# Pairing antibody loops with a HigA antidote protein

The surface of a small helical protein poses a problem of mixed chemistry. Nonpolar side chains gain from being covered, whereas the charged groups beside them give up water reluctantly and need a partner in return. A binder must meet both demands at once. The target here was a HigA-family addiction module antidote protein from Sutterellaceae, possibly a single domain of it, and the binder was an antibody Fv.

Target sequence: MKVKPIPEKTALPPGSMIGEMLAMQQISLSRFASALEMTETDAESLLAGSLPLTDAIAKKLETLLDLPAHFWLGLEASYRSDLKK

Starting heavy and light chains: VH: EVQLQESGPSLVKPSQTLSLTCSVTGDSRTIDFWSWIRKFPGNKLEYMGYILGSGFTDYHPSLKSRISITRDTSKNQHYLQLSSVTTEDTATYYCANLLQFYWGEGTLVTVSA VL: DIVLTQSPATLSVTPGDSVSLSCRASQSIDRYLHWYQQKSHESPRLLIKYISELQSGIPSRFSGSGSGTDFTLSINSVETEDFGMYFCQQSYSWHFTFGGGTKLEIK

Predicted complex (target, then binder):
């Protein structure tokens, strides 16, 4: 998983942090999608911020990446709030 | 493999702004989640806040009106500013990444007239 | 904020004793409890993450246990290098918090 450039002062999805953690743990997109029980297309959409990060997804991220589900949901809420600006 | 180092003045006068720099070195990949923590005399630790790669910040409510955390990605640095300090802000200040458990060496800042 | 209450505040022991340090959370924090050691003029040193995961380079005499709200750091046969402060820290809520610490000192 390659790190994408971070634009200045734009809303970043939780997927930016997810992608960095996947790269660090050498988790492929295929394995990530499988762990989240979704297609690779949907997993890419999640990472880009076009697919909402739901409670169900947050719980699976908790299992996969060892960060609490409410941490992921907090990042999602912040992202969606920033998009409205 | 990743080193965090705090720098800045060790003495600040009351009512001034405390300003610190955290420099991150090393070539290991890191998560862009950068925090400031302080340890008061008496060994109480306080999580002050963090900044994400996006520029998003979140601060401890007791500090929200006085704190600013910023970053310069080109220098691989992030900064703490704490305004209107009093002697109660005397502490050892650490930068850290508490997702990867990296800690800086800490720097003592004394607030005294 | 999630309050972590550590007890006792000070624990005076002789090298060779086995000890247990307590950390109690004001609400369930699941497995998101970590233990640090801090000696004078040093940065906190991670001993155990996620209740019981002993970190590389930490002696096996250290262990962690507990669940929910009640957590314990155990040191089997304390050595002189173990004296110092011990902190618990939660990462369940994004306003991470630390316990007040337990000072382990020589009797």
């Amino acid at each position: 998983m390659k790190v994408k450039p971070i634009p200045e002062k734009t809303a970043l999805p939780p997927g930016s942090m997810i992608g960095e953690m996947l790269a660090m743990q050498q988790i492929s997109l295929s394995r990530f999608a499988s762990a989240l029980e979704m297609t690779e297309t949907d997993a890419e959409s999640l990472l880009a911020g076009s697919l909402p990060l739901t409670d169900a997804i947050a719980k699976k991220l908790e299992t996969l990446l060892d960060l609490p589900a409410h941490f992921w949901l907090g990042l999602e809420a912040s992202y969606r709030s920033d998009l409205k600006k | 493999e990743v080193q965090l180092q705090e720098s800045g003045p060790s003495l600040v006068k009351p009512s001034q702004t405390l300003s610190l720099t955290c420099s991150v070195t090393g070539d290991s990949r890191t998560i862009d989640f950068w925090s400031w923590i302080r340890k008061f005399p008496g060994n109480k630790l306080e999580y002050m806040g963090y900044i994400l790669g996006s520029g998003f910040t979140d601060y401890h409510p007791s500090l929200k009106s006085r704190i600013s955390i910023t970053r310069d990605t080109s220098k691989n640095q992030h900064y703490l500013q704490l305004s209107s300090v009093t002697t109660e802000d005397t502490a050892t200040y650490y930068c850290a990444n508490l997702l990867q458990f990296y800690w800086g060496e800490g720097t003592l800042v004394t607030v005294s007239a | 904020d999630i309050v972590l209450t550590q007890s006792p505040a000070t624990l005076s022991v002789t090298p060779g004793d086995s000890v247990s340090l307590s950390c109690r959370a004001s609400q369930s924090i699941d497995r998101y409890l970590h233990w640090y050691q801090q000696k004078s003029h040093e940065s906190p040193r991670l001993l155990i993450k996620y209740i019981s995961e002993l970190q590389s380079g930490i002696p096996s005499r250290f262990s962690g246990s507990g669940s929910g709200t009640d957590f314990t750091l155990s040191i089997n046969s304390v050595e002189t290098e173990d004296f110092g402060m011990y902190f618990c820290q939660q990462s369940y809520s994004w306003h991470f918090t630390f316990g007040g610490g337990t000072k382990l000192e020589i009797k």

All structures and outcomes were computed, and none came from an assay. Residues are numbered sequentially along each chain, not by an antibody convention. A script chose each round's mutations and applied them to the running best, initially a design that the model could not place reliably on the target.

## The first and second heavy-chain loops and the light-chain loops

Round 1 combined heavy-chain S54->R + light-chain Y32->I + light-chain S91->G, which on this prediction would make binding weaker. It added a long cation to CDR-H2, removed a ring from CDR-L1 and stripped a side chain from CDR-L3. Neither parent nor variant had a dependable placement, so contacts could not explain the result.

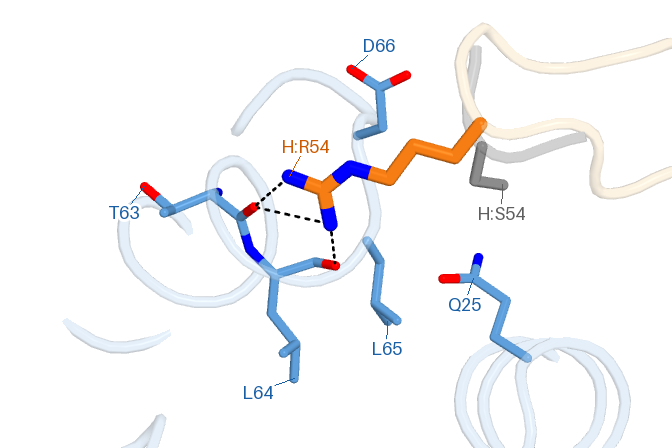
Heavy-chain S54->R near target Q25 and T63 to D66, with the old binder overlaid on the new pose; in close-ups, old side chains are gray, new ones orange and target residues blue. Only one of the repeated predictions is pictured each time, with dashes for its possible hydrogen bonds; only those that persist from model to model count as bonds in the text.

Engineered into the running best in round 2, heavy-chain F56->L + light-chain Y32->N + light-chain Y50->N loosened predicted binding. Aromatic rings in CDR-H2, CDR-L1 and CDR-L2 gave way to smaller groups. Lost burial surface may have mattered, but the placement remained uncertain.

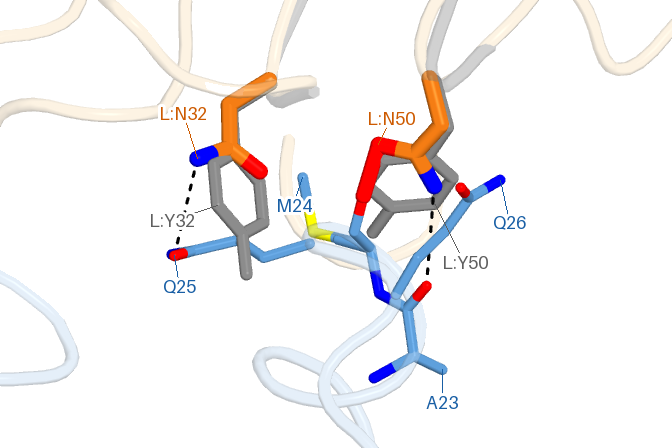
Light-chain Y32->N + Y50->N near target A23 to Q26, with the old binder overlaid on the new pose.

For the round 3 variant, light-chain Y32->S + Y50->F + S91->G, the computed affinity declined. Position 32 lost its ring and position 50 its hydroxyl, again with no trustworthy interface to interpret.

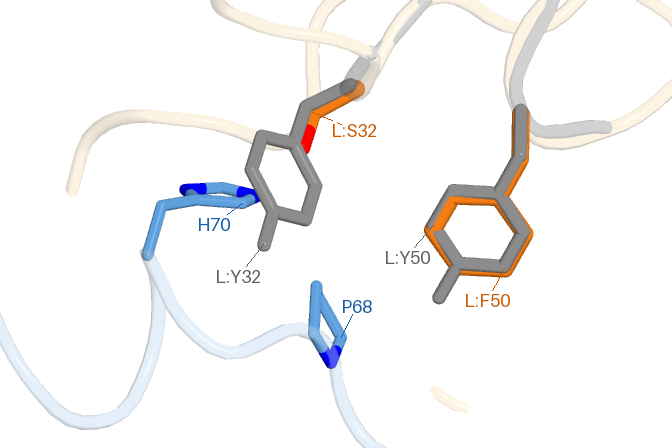
Light-chain Y32->S + Y50->F near target P68 and H70, with the old binder overlaid on the new pose.

Round 4 examined heavy-chain D32->E + light-chain R31->D, and the prediction was reduced binding. One mutation lengthened an acid in CDR-H1 and the other reversed a charge in CDR-L1. The pose was still unresolved, and the starting design remained the running best.

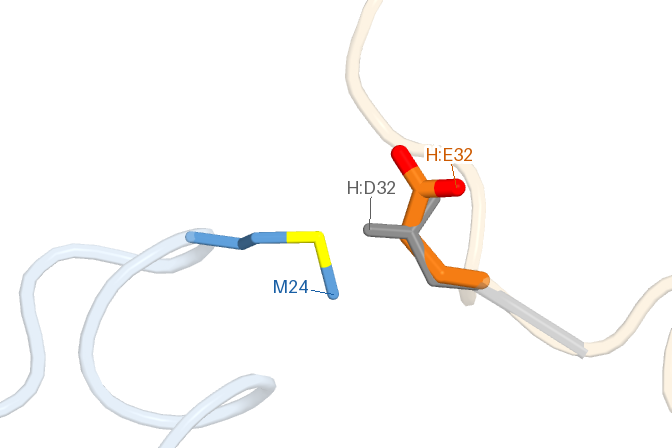
Heavy-chain D32->E near target M24, with the old binder overlaid on the new pose.

Heavy-chain D32->G + F56->E + T57->S, applied in round 5, yielded a tighter predicted binder, and a credible pose emerged. Heavy-chain G32 lay lightly against target E20 and M24, E56 grazed target L12, and S57 had no lasting partner. Removing an acid near E20 may have relieved repulsion, which the longer acid of round 4 would have retained, although no mutation was isolated. All three were carried forward.

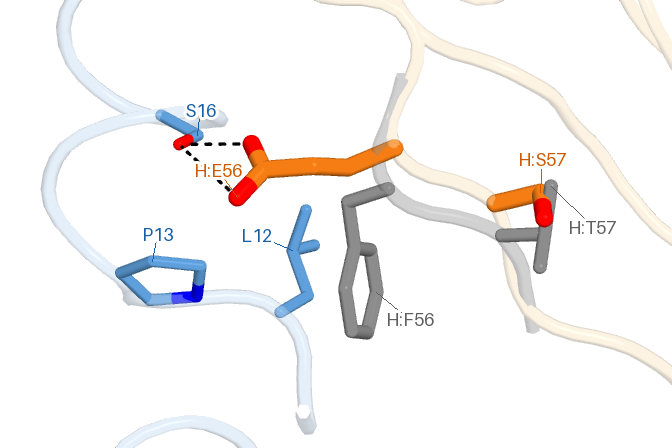
Heavy-chain F56->E + T57->S near target L12, P13 and S16, with the old binder overlaid on the new pose.

## The surfaces around target E20 and D66

Round 6 paired heavy-chain S54->A + light-chain Y32->E, which on this prediction would make binding much weaker. Heavy-chain S54 had only brushed target S16 and E20. Light-chain Y32, however, had hydrogen-bonded to target E62 and rested against E62, L67 and P68. Glutamate would replace that nonpolar cover with a charge facing another acid, a plausible reason why the pose became unreliable.

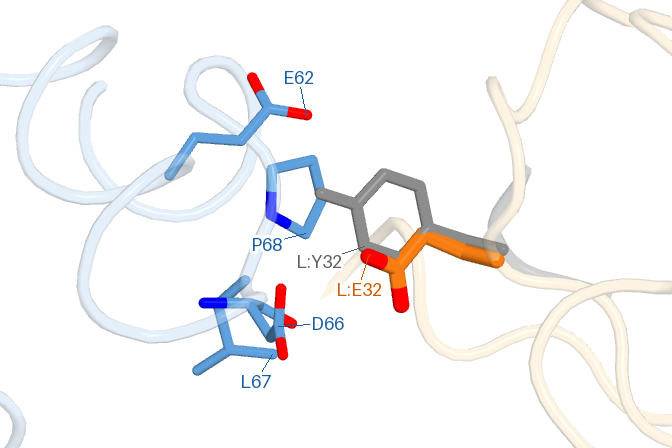
Light-chain Y32->E near target E62, D66, L67 and P68, with the variant overlaid on the earlier pose.

Introduced in round 7, heavy-chain T30->D + light-chain R31->K left modelled binding about the same. The lysine kept the arginine's salt bridge to target D66, suggesting that either cation could serve. Heavy-chain D30 just reached target E20, where threonine had made no persistent contact. Neither mutation was retained.

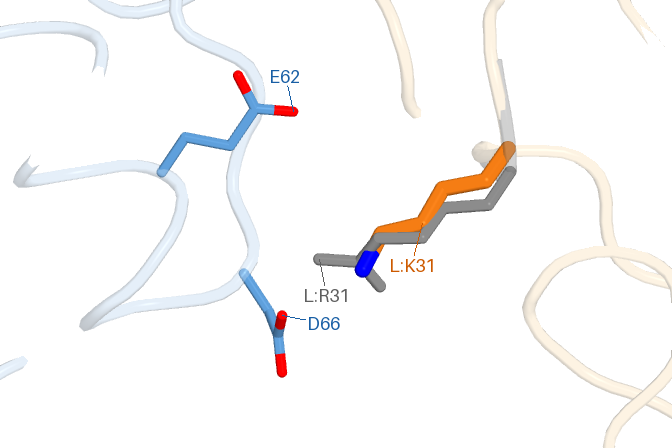
Light-chain R31->K with target E62 and D66.

For heavy-chain F33->D + heavy-chain G53->R + light-chain S91->A, in round 8, the predicted affinity fell, and the pose lost its definition. Heavy-chain F33 had covered target M17, the backbones of F33 and G53 had hydrogen-bonded to target E20, and light-chain S91 had skimmed target P68. Aspartate would be a poor neighbour for both methionine and glutamate, while arginine might crowd the close backbone approach.

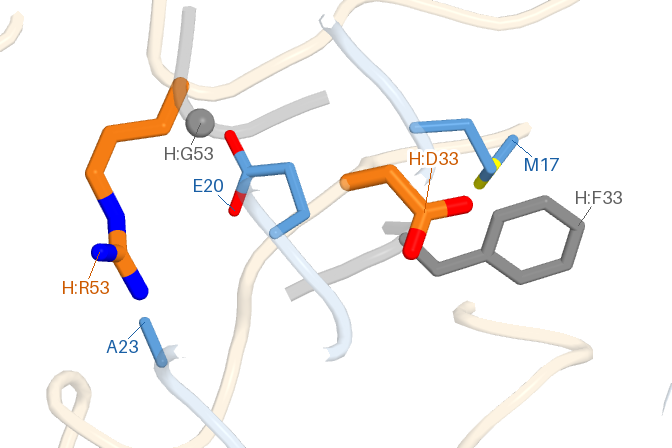
Heavy-chain G53->R + F33->D with target M17, E20 and A23.

Round 9 tested heavy-chain L52->Q + light-chain R31->S + light-chain S93->L, and the calculation indicated greatly reduced binding. Heavy-chain L52 had lain against target M17 and light-chain R31 had paired with target D66, whereas S93 had no regular partner. No reliable pose survived, perhaps because a hydrophobic contact turned polar just as the salt bridge lost its cation.

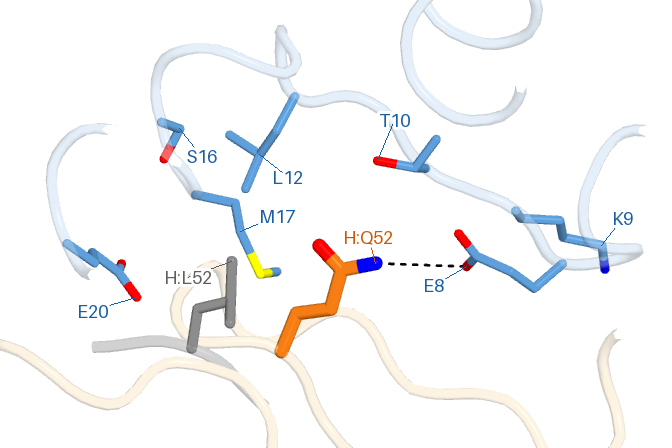
Heavy-chain L52->Q with target E8, K9, T10, L12, S16, M17 and E20.

## The light chain along target E62 to H70, and heavy-chain position 33

Light-chain R31->Y + Y92->V, applied in round 10, gave a looser predicted binder whose placement was uncertain. Tyrosine could not supply the charge that R31 had offered target D66, and valine lacked the ring that Y92 had set against target H70. Either loss could have been responsible.

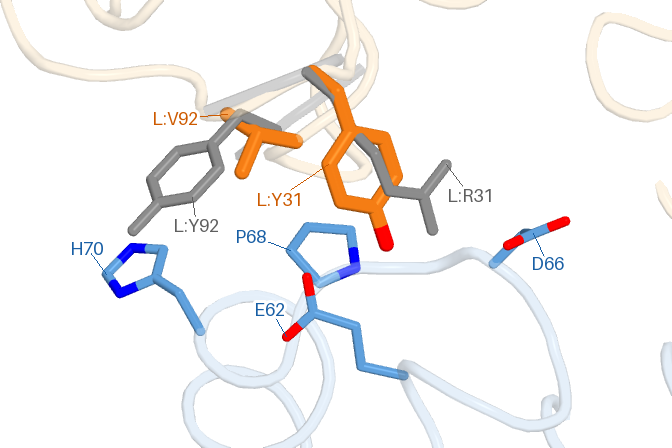
Light-chain R31->Y + Y92->V near target E62, D66, P68 and H70, with the variant overlaid on the earlier pose.

Round 11 brought light-chain Y32->F + Y92->H + S93->R, which on this prediction would weaken binding. Phenylalanine kept the ring but lacked the hydroxyl for bonding to target E62, histidine offered target H70 a smaller, more polar face, and arginine added bulk at a previously idle position. The pose became doubtful, so aromatic character alone appeared insufficient in this combination.

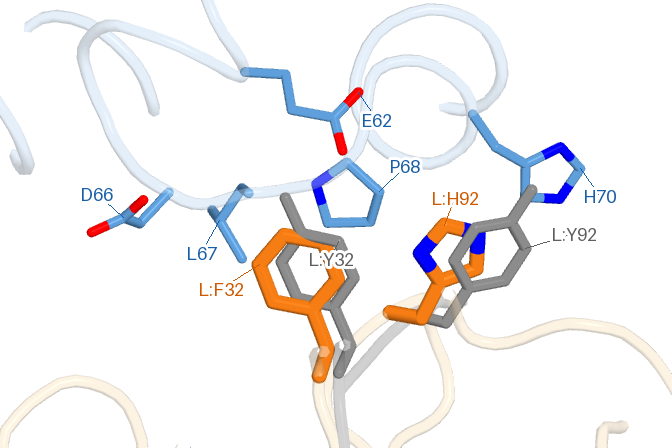
Light-chain Y32->F + Y92->H near target E62, D66, L67, P68 and H70, with the variant overlaid on the earlier pose.

Built into the running best in round 12, heavy-chain F33->L + light-chain S91->A roughly preserved computed binding. Leucine touched target M17 and E20 more faintly than phenylalanine had, and alanine, like serine, skimmed target P68. The tolerance of alanine here suggested that the heavy-chain mutations had caused the decline in round 8. The running best was unchanged.

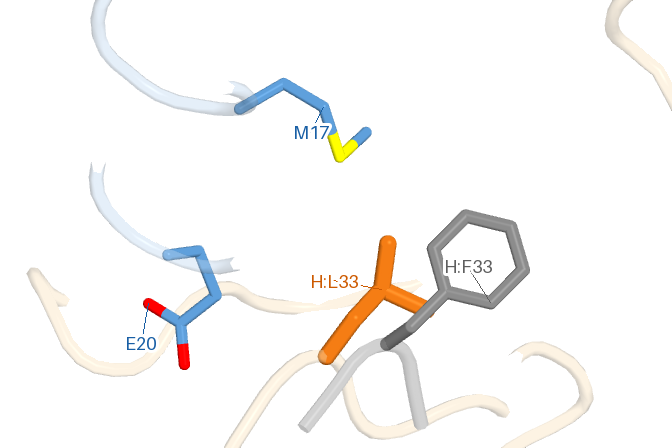
Heavy-chain F33->L with target M17 and E20.

## CDR-H2 and CDR-L3 around target L12 and F71

For the round 13 variant, heavy-chain D58->N + light-chain F96->W, the predicted affinity improved greatly. Neither original residue had held a steady contact. Now heavy-chain N58 lay against target L12 and light-chain W96 against target F71. A neutral amide is presumably easier to bury beside leucine than a carboxylate, and the larger indole could reach further. Light-chain Y92 also gained a backbone-to-backbone hydrogen bond with F71, and heavy-chain F33 settled against target E20. Both mutations were kept, their separate shares unknown.

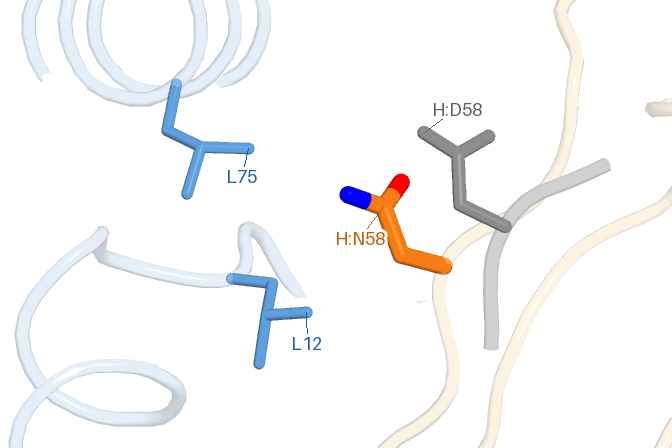
Heavy-chain D58->N with target L12 and L75.

Round 14 examined heavy-chain G53->S + light-chain Y50->L, and the prediction was diminished binding. Serine kept the backbone bond to target E20 and added another hydrogen bond to it, but leucine gave up the tyrosine's bond to target D66. Heavy-chain F33 lost its packing against E20, while heavy-chain I31 gained contact with target M24 and light-chain R31 a salt bridge to target E62. These gains apparently failed to offset the losses, or some strain from replacing glycine.

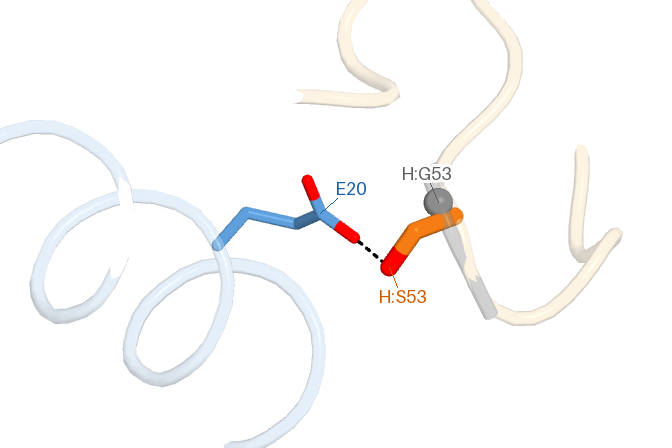
Heavy-chain G53->S with target E20.

Light-chain S91->R + Y92->I + S93->Y, applied in round 15, yielded a far looser predicted binder. Locally, little seemed lost: I92 kept the contacts with target P68 and H70 and the backbone bond to F71, Y93 pressed more closely on H70, and R91 grazed L67 and P68. Yet the pose shifted. Light-chain Y50 came to rest against target D66, while heavy-chain N58 left target L12 and F33 stopped packing against E20. Added bulk in CDR-L3 may have displaced the other chain.

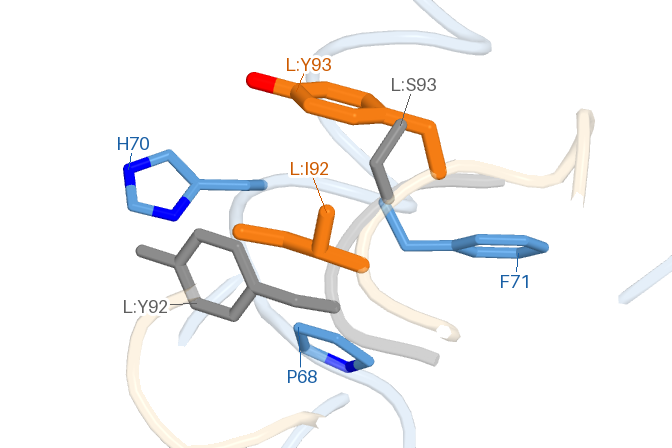
Light-chain Y92->I + S93->Y with target P68, H70 and F71.

Round 16 changed the same stretch with light-chain S91->L + Y92->S + S93->M, which on this prediction would make binding far weaker. None of these residues held the target, so the contacts with P68, H70 and F71 vanished. The pose moved, parting heavy-chain F33 from target E20 and N58 from target L12. As in round 15, enlarging both serines while replacing the tyrosine seemed to unseat the whole Fv.

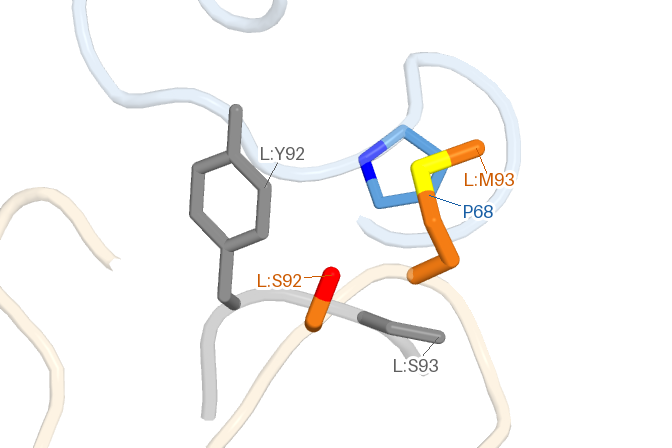
Light-chain Y92->S + S93->M near target P68, with the old binder overlaid on the new pose.

Engineered into the running best in round 17, heavy-chain I31->K + heavy-chain Y59->E + light-chain W94->E tightened predicted binding. Heavy-chain Y59 had merely leaned on target K9, whereas E59 formed a salt bridge with it. Heavy-chain S57 gained a hydrogen bond to K9, and heavy-chain Y50 and L52 closed on target L12, although F33 lost its hold on E20. Heavy-chain K31, like isoleucine, only brushed E20. Light-chain E94 lay against target G74 and L75, where tryptophan had met F71 and L75. Charge pairing at K9 was a plausible source of the gain, but the mutations were tested and adopted together.

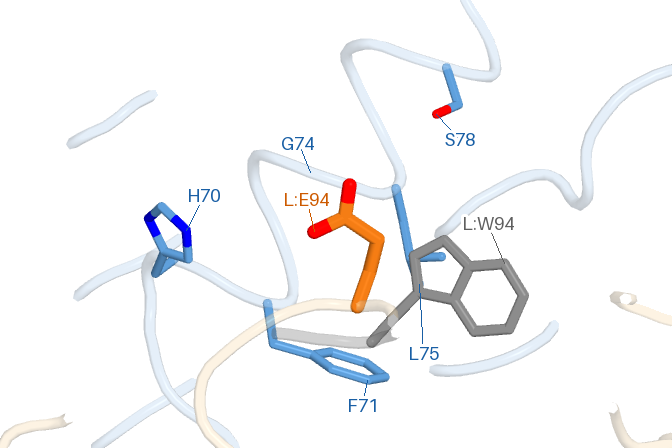
Light-chain W94->E with target H70, F71, G74, L75 and S78.

## The assembled interface

The best design overall came from round 17 and included the mutations of rounds 5 and 13. Its interface was modelled with confidence, and its predicted binding far exceeded that of the start.

Final heavy and light chains: VH: EVQLQESGPSLVKPSQTLSLTCSVTGDSRTKGFWSWIRKFPGNKLEYMGYILGSGESNEHPSLKSRISITRDTSKNQHYLQLSSVTTEDTATYYCANLLQFYWGEGTLVTVSA VL: DIVLTQSPATLSVTPGDSVSLSCRASQSIDRYLHWYQQKSHESPRLLIKYISELQSGIPSRFSGSGSGTDFTLSINSVETEDFGMYFCQQSYSEHWTFGGGTKLEIK

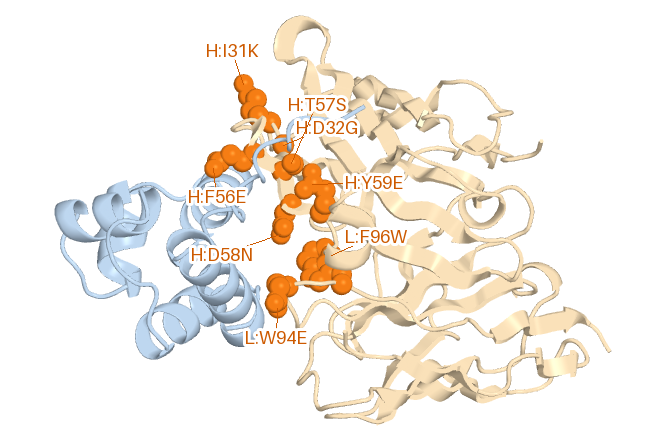
The final complex, with the target pale blue, the binder pale orange and side chains that differ from the start as orange spheres.

On the heavy-chain side, the predictions favored an acid at position 59 for target K9 and uncharged cover for target L12 from Y50, L52 and N58. Heavy-chain E56 also met L12 and hydrogen-bonded to target S16. Target M17 was suited by nonpolar residues at 33 and 52, and target E20 by hydrogen bonds from T30 and the backbones of glycines 32 and 53. In the unmutated CDR-H3, L99 covered target M21, M24 and L67, and Q100 adjoined M24.

On the light-chain side, they favored a cation at 31 for target D66, tyrosine at 32 for E62, L67 and P68, tyrosine at 92 along P68 to F71, and tryptophan at 96 against F71. Light-chain D30 remained close to target E62, a possible repulsion that was never tested.

The predictions disfavored combinations that removed the light-chain cation at 31, replaced light-chain tyrosines 32, 50 or 92, enlarged light-chain serines 91 and 93, put polar groups against target M17, or added a side chain at heavy-chain position 53. Because every round changed several residues, these preferences remained inferences about single positions.